Researcher: What surface does the binder cover on this DUF3467 domain-containing protein from Rhodospirillales?

The target sequence is MSDTSNTSGGQAGQQPNIVIAPECQDIFVDGVIGAMVRDGVVRINLVNTRFNIDGSQVEHAVVSRMIMSRSGVRNLHAALEQLMGRLTRSADGRREEDHPAEDD

The starting 75-residue minibinder is SEEEEEAEDARIIKRILKAFALLQIRRLLRENGGRGVVAPAKVRADEEEGIFPLEFKAVESKEALERLYREFRAQ

Folding the sequences together gives this model.
Amino acid sequence: MSDTSNTSGGQAGQQPNIVIAPECQDIFVDGVIGAMVRDGVVRINLVNTRFNIDGSQVEHAVVSRMIMSRSGVRNLHAALEQLMGRLTRSADGRREEDHPAEDD
Amino acid sequence: SEEEEEAEDARIIKRILKAFALLQIRRLLRENGGRGVVAPAKVRADEEEGIFPLEFKAVESKEALERLYREFRAQ
């Protein structure tokens, strides 16, 4: 744990080891349409919303699903809260730097 | 207890769905320019069935969409 530090506290900020899996694909997603919880597993349906060709009906196309445990769900929630905080500050017209100020 | 844990899980799931919905509404506000859209409006929950659908609502103006955002966020 504490193998090197030049900043007090004995632990430098950790950089995760990030690799990109061969299955990684970019998908565009408008939002979600709902979730299901069964046997401790959460399934979230990711959708694109669009009108049909004549504009009379809305279509919700499920383009992907996220299937995760409780710990994954809690992690997702924390990440979304962070993102929402950033976007709310930007929409309010704050003049703070675009850099995450949390790089201290 | 199990009942308290299930209630907390349901709260977290509702918050996740709400966050996605609010992000979608923000995008619609940026891109729509006041044209009619269909936007998420409310998280419903059937906790006994473990089903949390998101209801959608037709919104006809940018002002109505901004109001929906504030109301949804306050829920």
């Amino acid at each position: 744990m504490s193998d090197t530090s030049n900043t007090s506290g004995g632990q430098a900020g950790q950089q995760p080891n990030i690799v990109i899996a061969p299955e990684c694909q970019d998908i565009f997603v408008d939002g979600v349409i709902g979730a299901m919880v069964r046997d401790g597993v959460v399934r979230i349906n990711l959708v694109n919303t669009r009108f049909n060709i004549d504009g009379s009906q809305v279509e919700h196309a499920v383009v992907s699903r996220m299937i995760m445990s409780r710990s994954g769900v809690r992690n997702l929630h924390a990440a979304l809260e962070q993102l929402m905080g950033r976007l709310t500050r930007s929409a309010d017209g704050r003049r703070e730097e675009d850099h995450p100020a949390e790089d201290d | 207890s199990e009942e308290e844990e299930e209630a907390e899980d349901a709260r977290i799931i509702k918050r996740i769905l709400k966050a996605f919905a609010l992000l979608q509404i923000r995008r619609l506000l940026r891109e729509n320019g006041g044209r009619g859209v269909v936007a998420p409006a409310k998280v419903r929950a059937d906790e006994e069935e473990g089903i949390f659908p998101l209801e959608f609502k037709a919104v006809e103006s940018k002002e109505a969409l901004e109001r929906l955002y504030r109301e949804f966020r306050a829920q």

Modeller: It covers a largely hydrophobic surface formed by the target's strands and a helix. The binder's first helix lies across both, while its second strand pairs with the target strand running through Ile33, Ala35 and Val37. All structures and binding changes here are computed predictions, not experimental observations.

Researcher: What does mutating the binder's glutamine 24 to asparagine do?

Modeller: It is predicted to be deleterious. Gln24, on the first helix, rests against the target's Asp30, whereas asparagine only grazes Asp30 and Gly31. One carbon shorter, it probably lacks the reach. The starting design remains the running best.

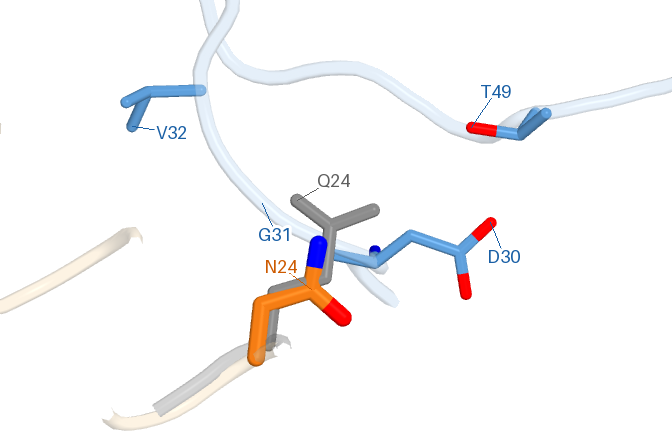
Glutamine 24 to asparagine near Asp30 and Gly31, with the old side chain gray, the new one orange and target residues blue. These views use one predicted model apiece and draw its polar contacts as dashes; the text goes by what most predictions agree on, which may be fewer bonds.

Researcher: And phenylalanine 56 to tyrosine?

Modeller: This mutation is predicted to be beneficial and becomes the running best. On the second strand, tyrosine keeps phenylalanine's contacts with the target's Ile33 and His60 and adds a hydrogen bond to the backbone of Val32. The hydroxyl likely supplies a polar anchor without sacrificing the ring's packing.

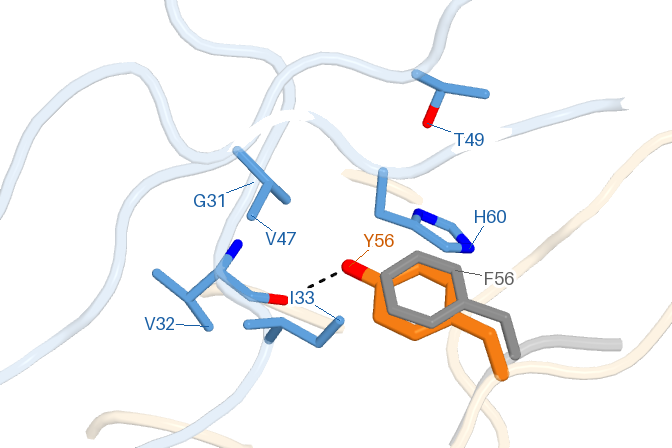
Phenylalanine 56 to tyrosine, with the target's Val32, Ile33 and His60.

Researcher: How does leucine 23 to glutamine fare?

Modeller: The prediction is strongly deleterious. Leu23, on the first helix, sits against the target's Leu83 and Met84; with glutamine, the binder cannot be placed reliably. A polar amide probably suits that oily patch poorly.

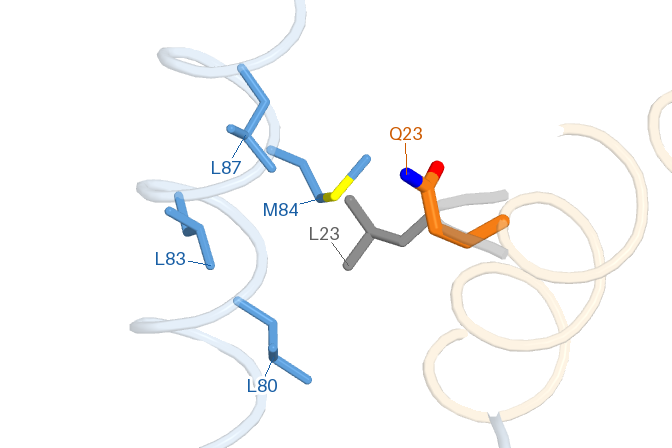
Leucine 23 to glutamine, with the target's Leu83 and Met84.

Researcher: What about valine 38 to lysine?

Modeller: It is predicted to be highly deleterious. Val38, on the binder's first strand, meets the target's Val58. Lysine gives that up and merely brushes His60, suggesting that a long, charged chain cannot replace the compact hydrophobic contact.

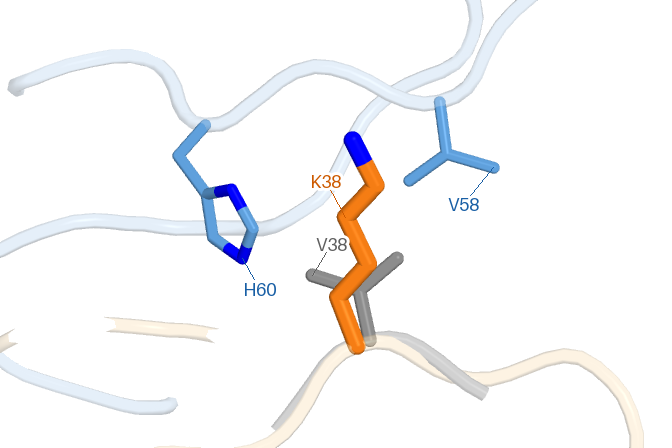
Valine 38 to lysine, with the target's Val58 and His60.

Researcher: What happens with aspartate 9 to glycine?

Modeller: A large deleterious effect is predicted. Asp9, early in the first helix, forms a salt bridge with the target's Arg70, and the variant has no dependable bound arrangement. Glycine removes the charge and may also loosen the helix; this trial cannot separate the two.

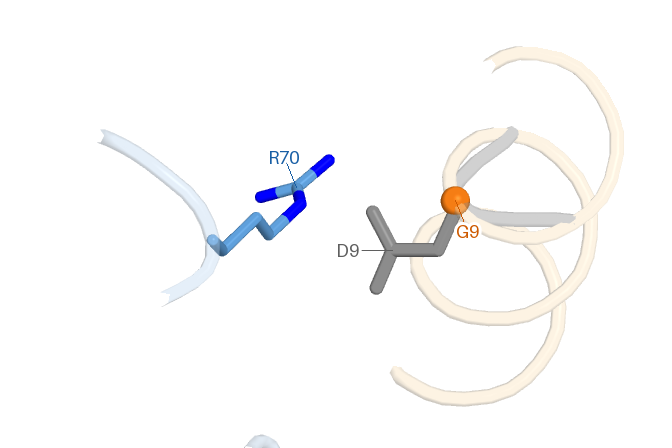
Aspartate 9 to glycine, overlaid on the earlier design's pose, with the target's Arg70.

Researcher: And leucine 23 to threonine?

Modeller: Threonine is predicted to be severely deleterious. Where leucine contacts the target's Leu83 and Met84, this variant yields no trustworthy complex. Threonine is shorter, more polar and less suited to helices, any of which could contribute.

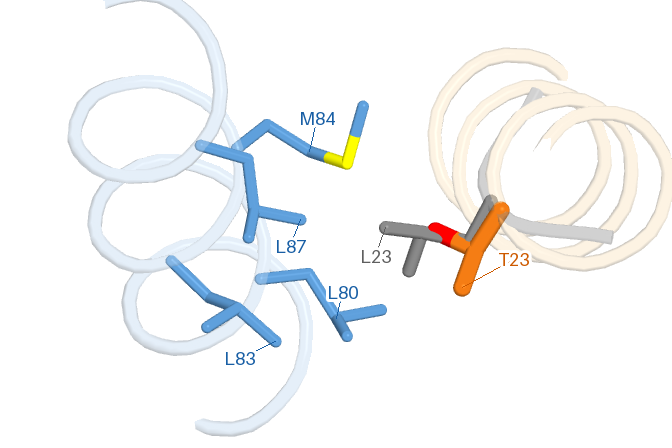
Leucine 23 to threonine, with the target's Leu83 and Met84.

Researcher: What comes of phenylalanine 20 to valine?

Modeller: That is predicted to be strongly deleterious. From the first helix, Phe20 bridges the target's strands and helix, touching Val32, Met66 and Leu80. With valine, the binder's placement becomes uncertain. Although hydrophobic, valine is presumably too small to fill the space.

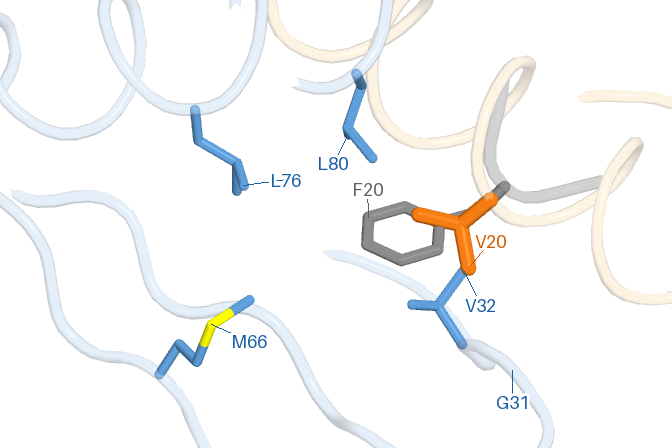
Phenylalanine 20 to valine, with the target's Val32, Met66 and Leu80.

Researcher: How about isoleucine 13 to arginine?

Modeller: Its predicted effect is sharply deleterious. Ile13, also on the first helix, nestles against the target's Val37 and Val42, and no convincing complex emerges with arginine. Burying a large, charged group between valines is probably costly.

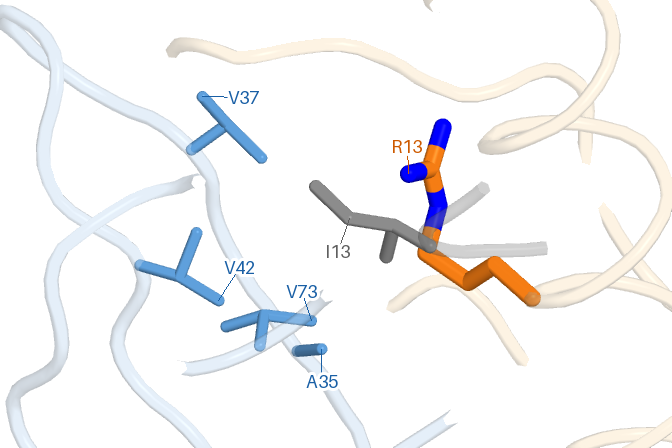
Isoleucine 13 to arginine, with the target's Val37 and Val42.

Researcher: What does isoleucine 51 to threonine do?

Modeller: It is predicted to be neutral, so the running best keeps isoleucine. This second-strand residue only skims the target's Ala35, and threonine skims Ala35 and Met36. Both are beta-branched and suit a strand, which may explain the tolerance.

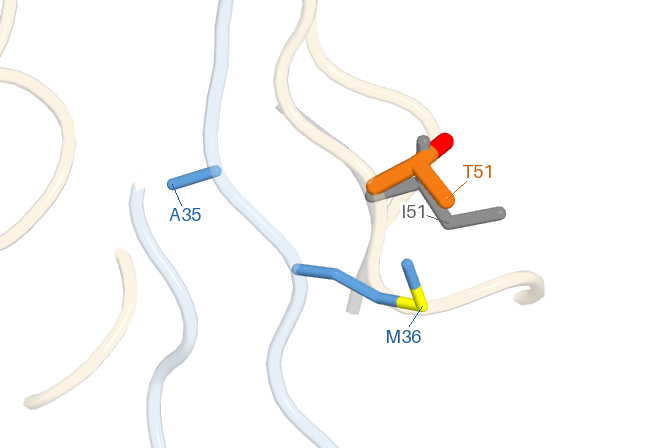
Isoleucine 51 to threonine, with the target's Ala35 and Met36.

Researcher: And glutamate 5 to leucine?

Modeller: The prediction is neutral, and the mutation is not kept. Glu5, near the start of the first helix, lies against the target's Arg70, which leucine hardly reaches. The binder's Leu17 also loses contact with the target's Val32. Neither contact appears essential.

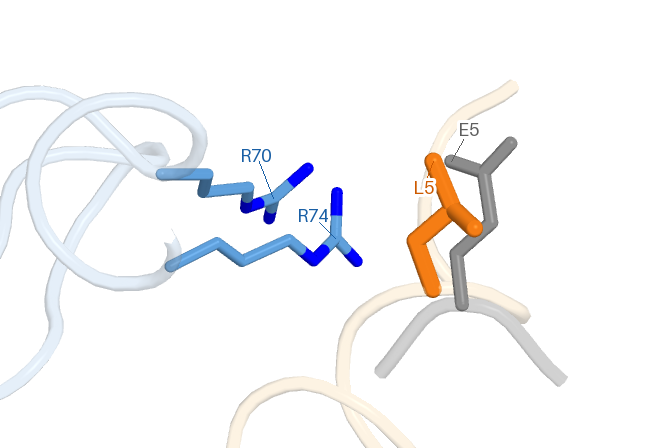
Glutamate 5 to leucine, with the target's Arg70 and Arg74.

Researcher: What about arginine 73 to asparagine in the binder?

Modeller: This one is predicted to be neutral, leaving the running best unchanged. On the second helix, neither side chain holds a consistent contact with the target. The binder's Phe52 picks up a contact with the target's Ala35, to no evident benefit.

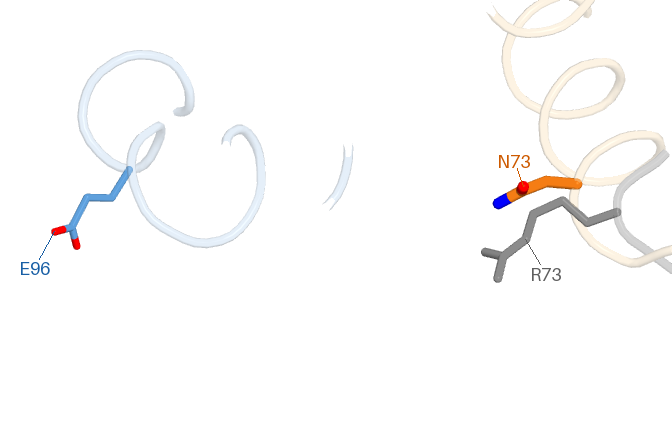
Arginine 73 to asparagine, with the target's Glu96.

Researcher: How does alanine 19 to phenylalanine turn out?

Modeller: It is predicted to be strongly deleterious. Ala19, on the first helix, touches the target's Leu80, while phenylalanine reaches Leu80, Glu81 and Met84. The added contacts do not explain the result; perhaps the rigid ring fits awkwardly between the helices.

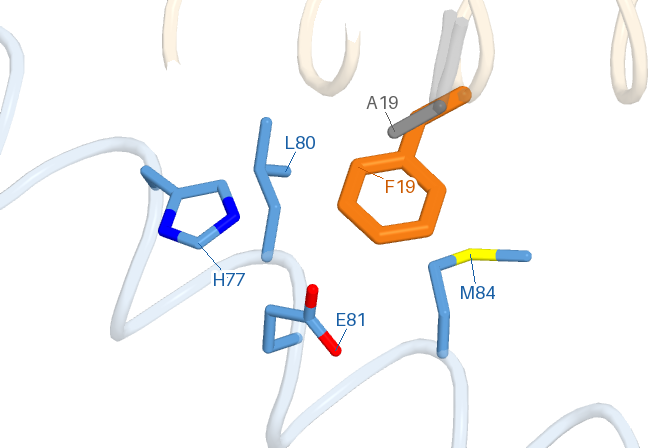
Alanine 19 to phenylalanine, with the target's Leu80, Glu81 and Met84.

Researcher: And leucine 54 to lysine?

Modeller: The predicted outcome is severely deleterious. Leu54, on the second strand, lies against the target's Val32 and Ile33 and makes a backbone hydrogen bond with Ile33. The lysine variant finds no reliable position. Lysine could make the same backbone bond, so the likelier problem is its charge among hydrophobic neighbours.

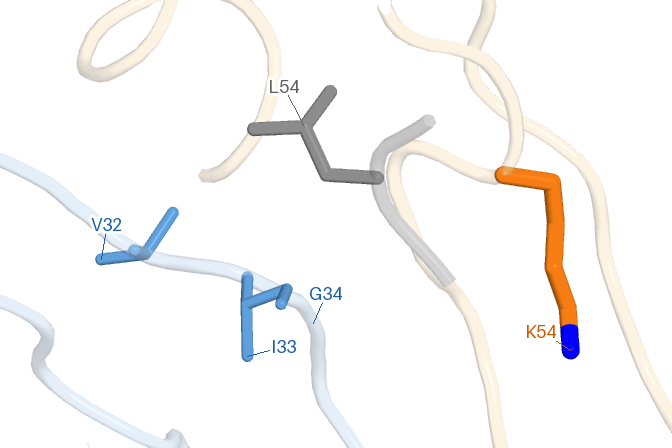
Leucine 54 to lysine, overlaid on the earlier design's pose, with the target's Val32 and Ile33.

Researcher: What happens with arginine 27 to lysine?

Modeller: It is predicted to be highly deleterious. Arg27, late in the first helix, forms a salt bridge with the target's Asp30, whereas lysine only grazes Phe28 and Asp30. Since the charge is unchanged, arginine's reach and forked guanidinium group probably matter.

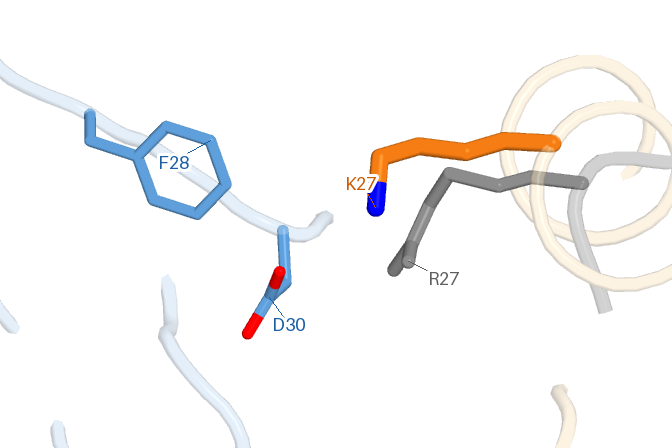
Arginine 27 to lysine, with the target's Phe28 and Asp30.

Researcher: What about leucine 23 to tyrosine?

Modeller: Tyrosine is predicted to be strongly deleterious, with no credible complex to replace leucine's fit against the target's Leu83 and Met84. Glutamine, threonine and tyrosine all add polarity and change the shape, so the site seems to favor a nonpolar side chain of leucine's proportions.

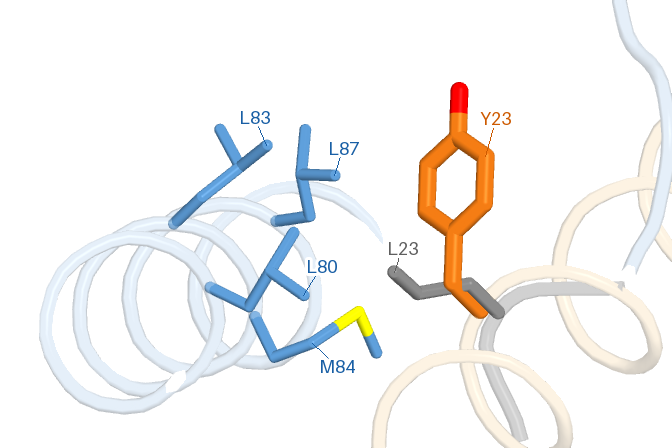
Leucine 23 to tyrosine, with the target's Leu83 and Met84.

Researcher: How does alanine 19 to isoleucine fare?

Modeller: It is predicted to be beneficial and joins Tyr56 in the running best. Isoleucine extends alanine's contact with the target's Leu80 to Glu81 and Met84. The binder's Arg15 also gains a salt bridge with Glu81, and its Phe52 meets Ala35, though its Ile16 loses the target's Val73. Phenylalanine at position 19 reaches the same residues as isoleucine, so the difference plausibly lies in size and shape.

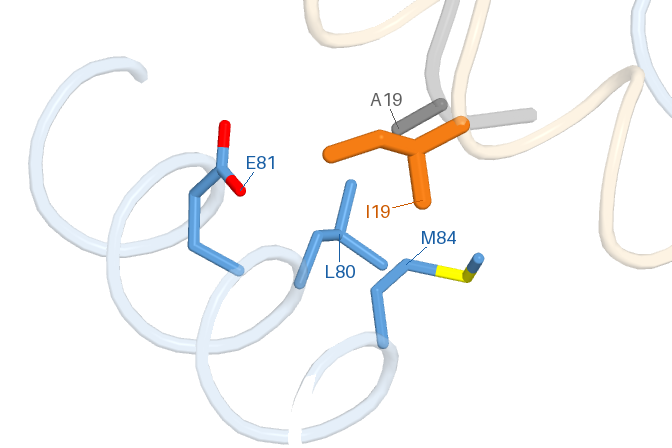
Alanine 19 to isoleucine, with the target's Leu80, Glu81 and Met84.

Researcher: And isoleucine 12 to valine?

Modeller: The effect is predicted to be neutral, so isoleucine stays. On the first helix, Ile12 contacts the target's Arg74 and His77, while valine retains only His77. The binder's Ile16 regains the target's Val73, possibly offsetting the loss.

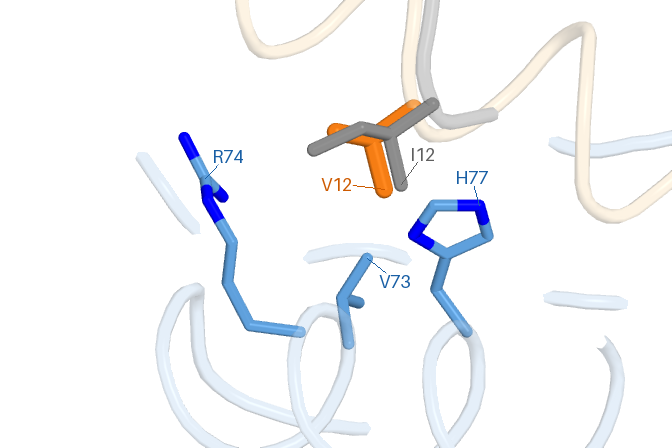
Isoleucine 12 to valine, with the target's Val73, Arg74 and His77.

Researcher: Which design is best overall?

Modeller: The one carrying phenylalanine 56 to tyrosine and alanine 19 to isoleucine. It is predicted to bind far better than the starting design, and its interface is modelled with confidence.

Its sequence is SEEEEEAEDARIIKRILKIFALLQIRRLLRENGGRGVVAPAKVRADEEEGIFPLEYKAVESKEALERLYREFRAQ

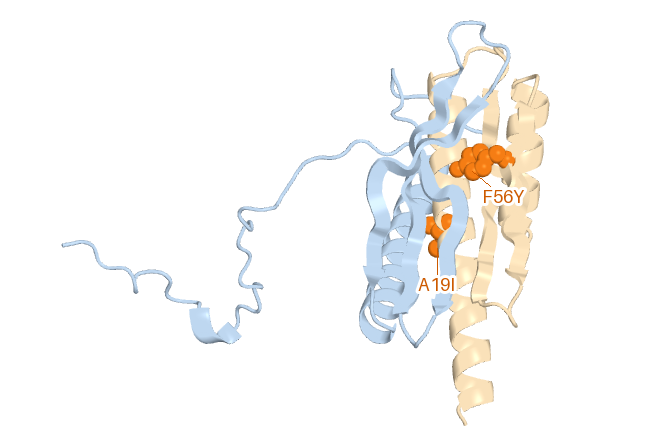
The final complex, with the target pale blue, the binder pale orange and the side chains that differ from the start as orange spheres.

Researcher: What does this target want from a binder?

Modeller: The predictions favor well-fitted hydrophobic side chains on the binder's first helix: Ile13 against the target's Val37 and Val42, a large ring at 20 spanning Val32, Met66 and Leu80, and aliphatic Ile19 and Leu23 along the target's helix. On the binder's strands, they favor nonpolar Val38 and Leu54, plus Tyr56 for its hydrogen bond to the target's backbone.

Around that core, the binder's Asp9 and Arg27 pair with the target's Arg70 and Asp30, and Gln24 reaches Asp30. Binder positions 5, 12, 51 and 73 tolerate the substitutions tried. The predictions argue against positive charges at 13, 38 or 54, polar side chains at 23, phenylalanine at 19, and shorter side chains at 9, 20, 24 or 27.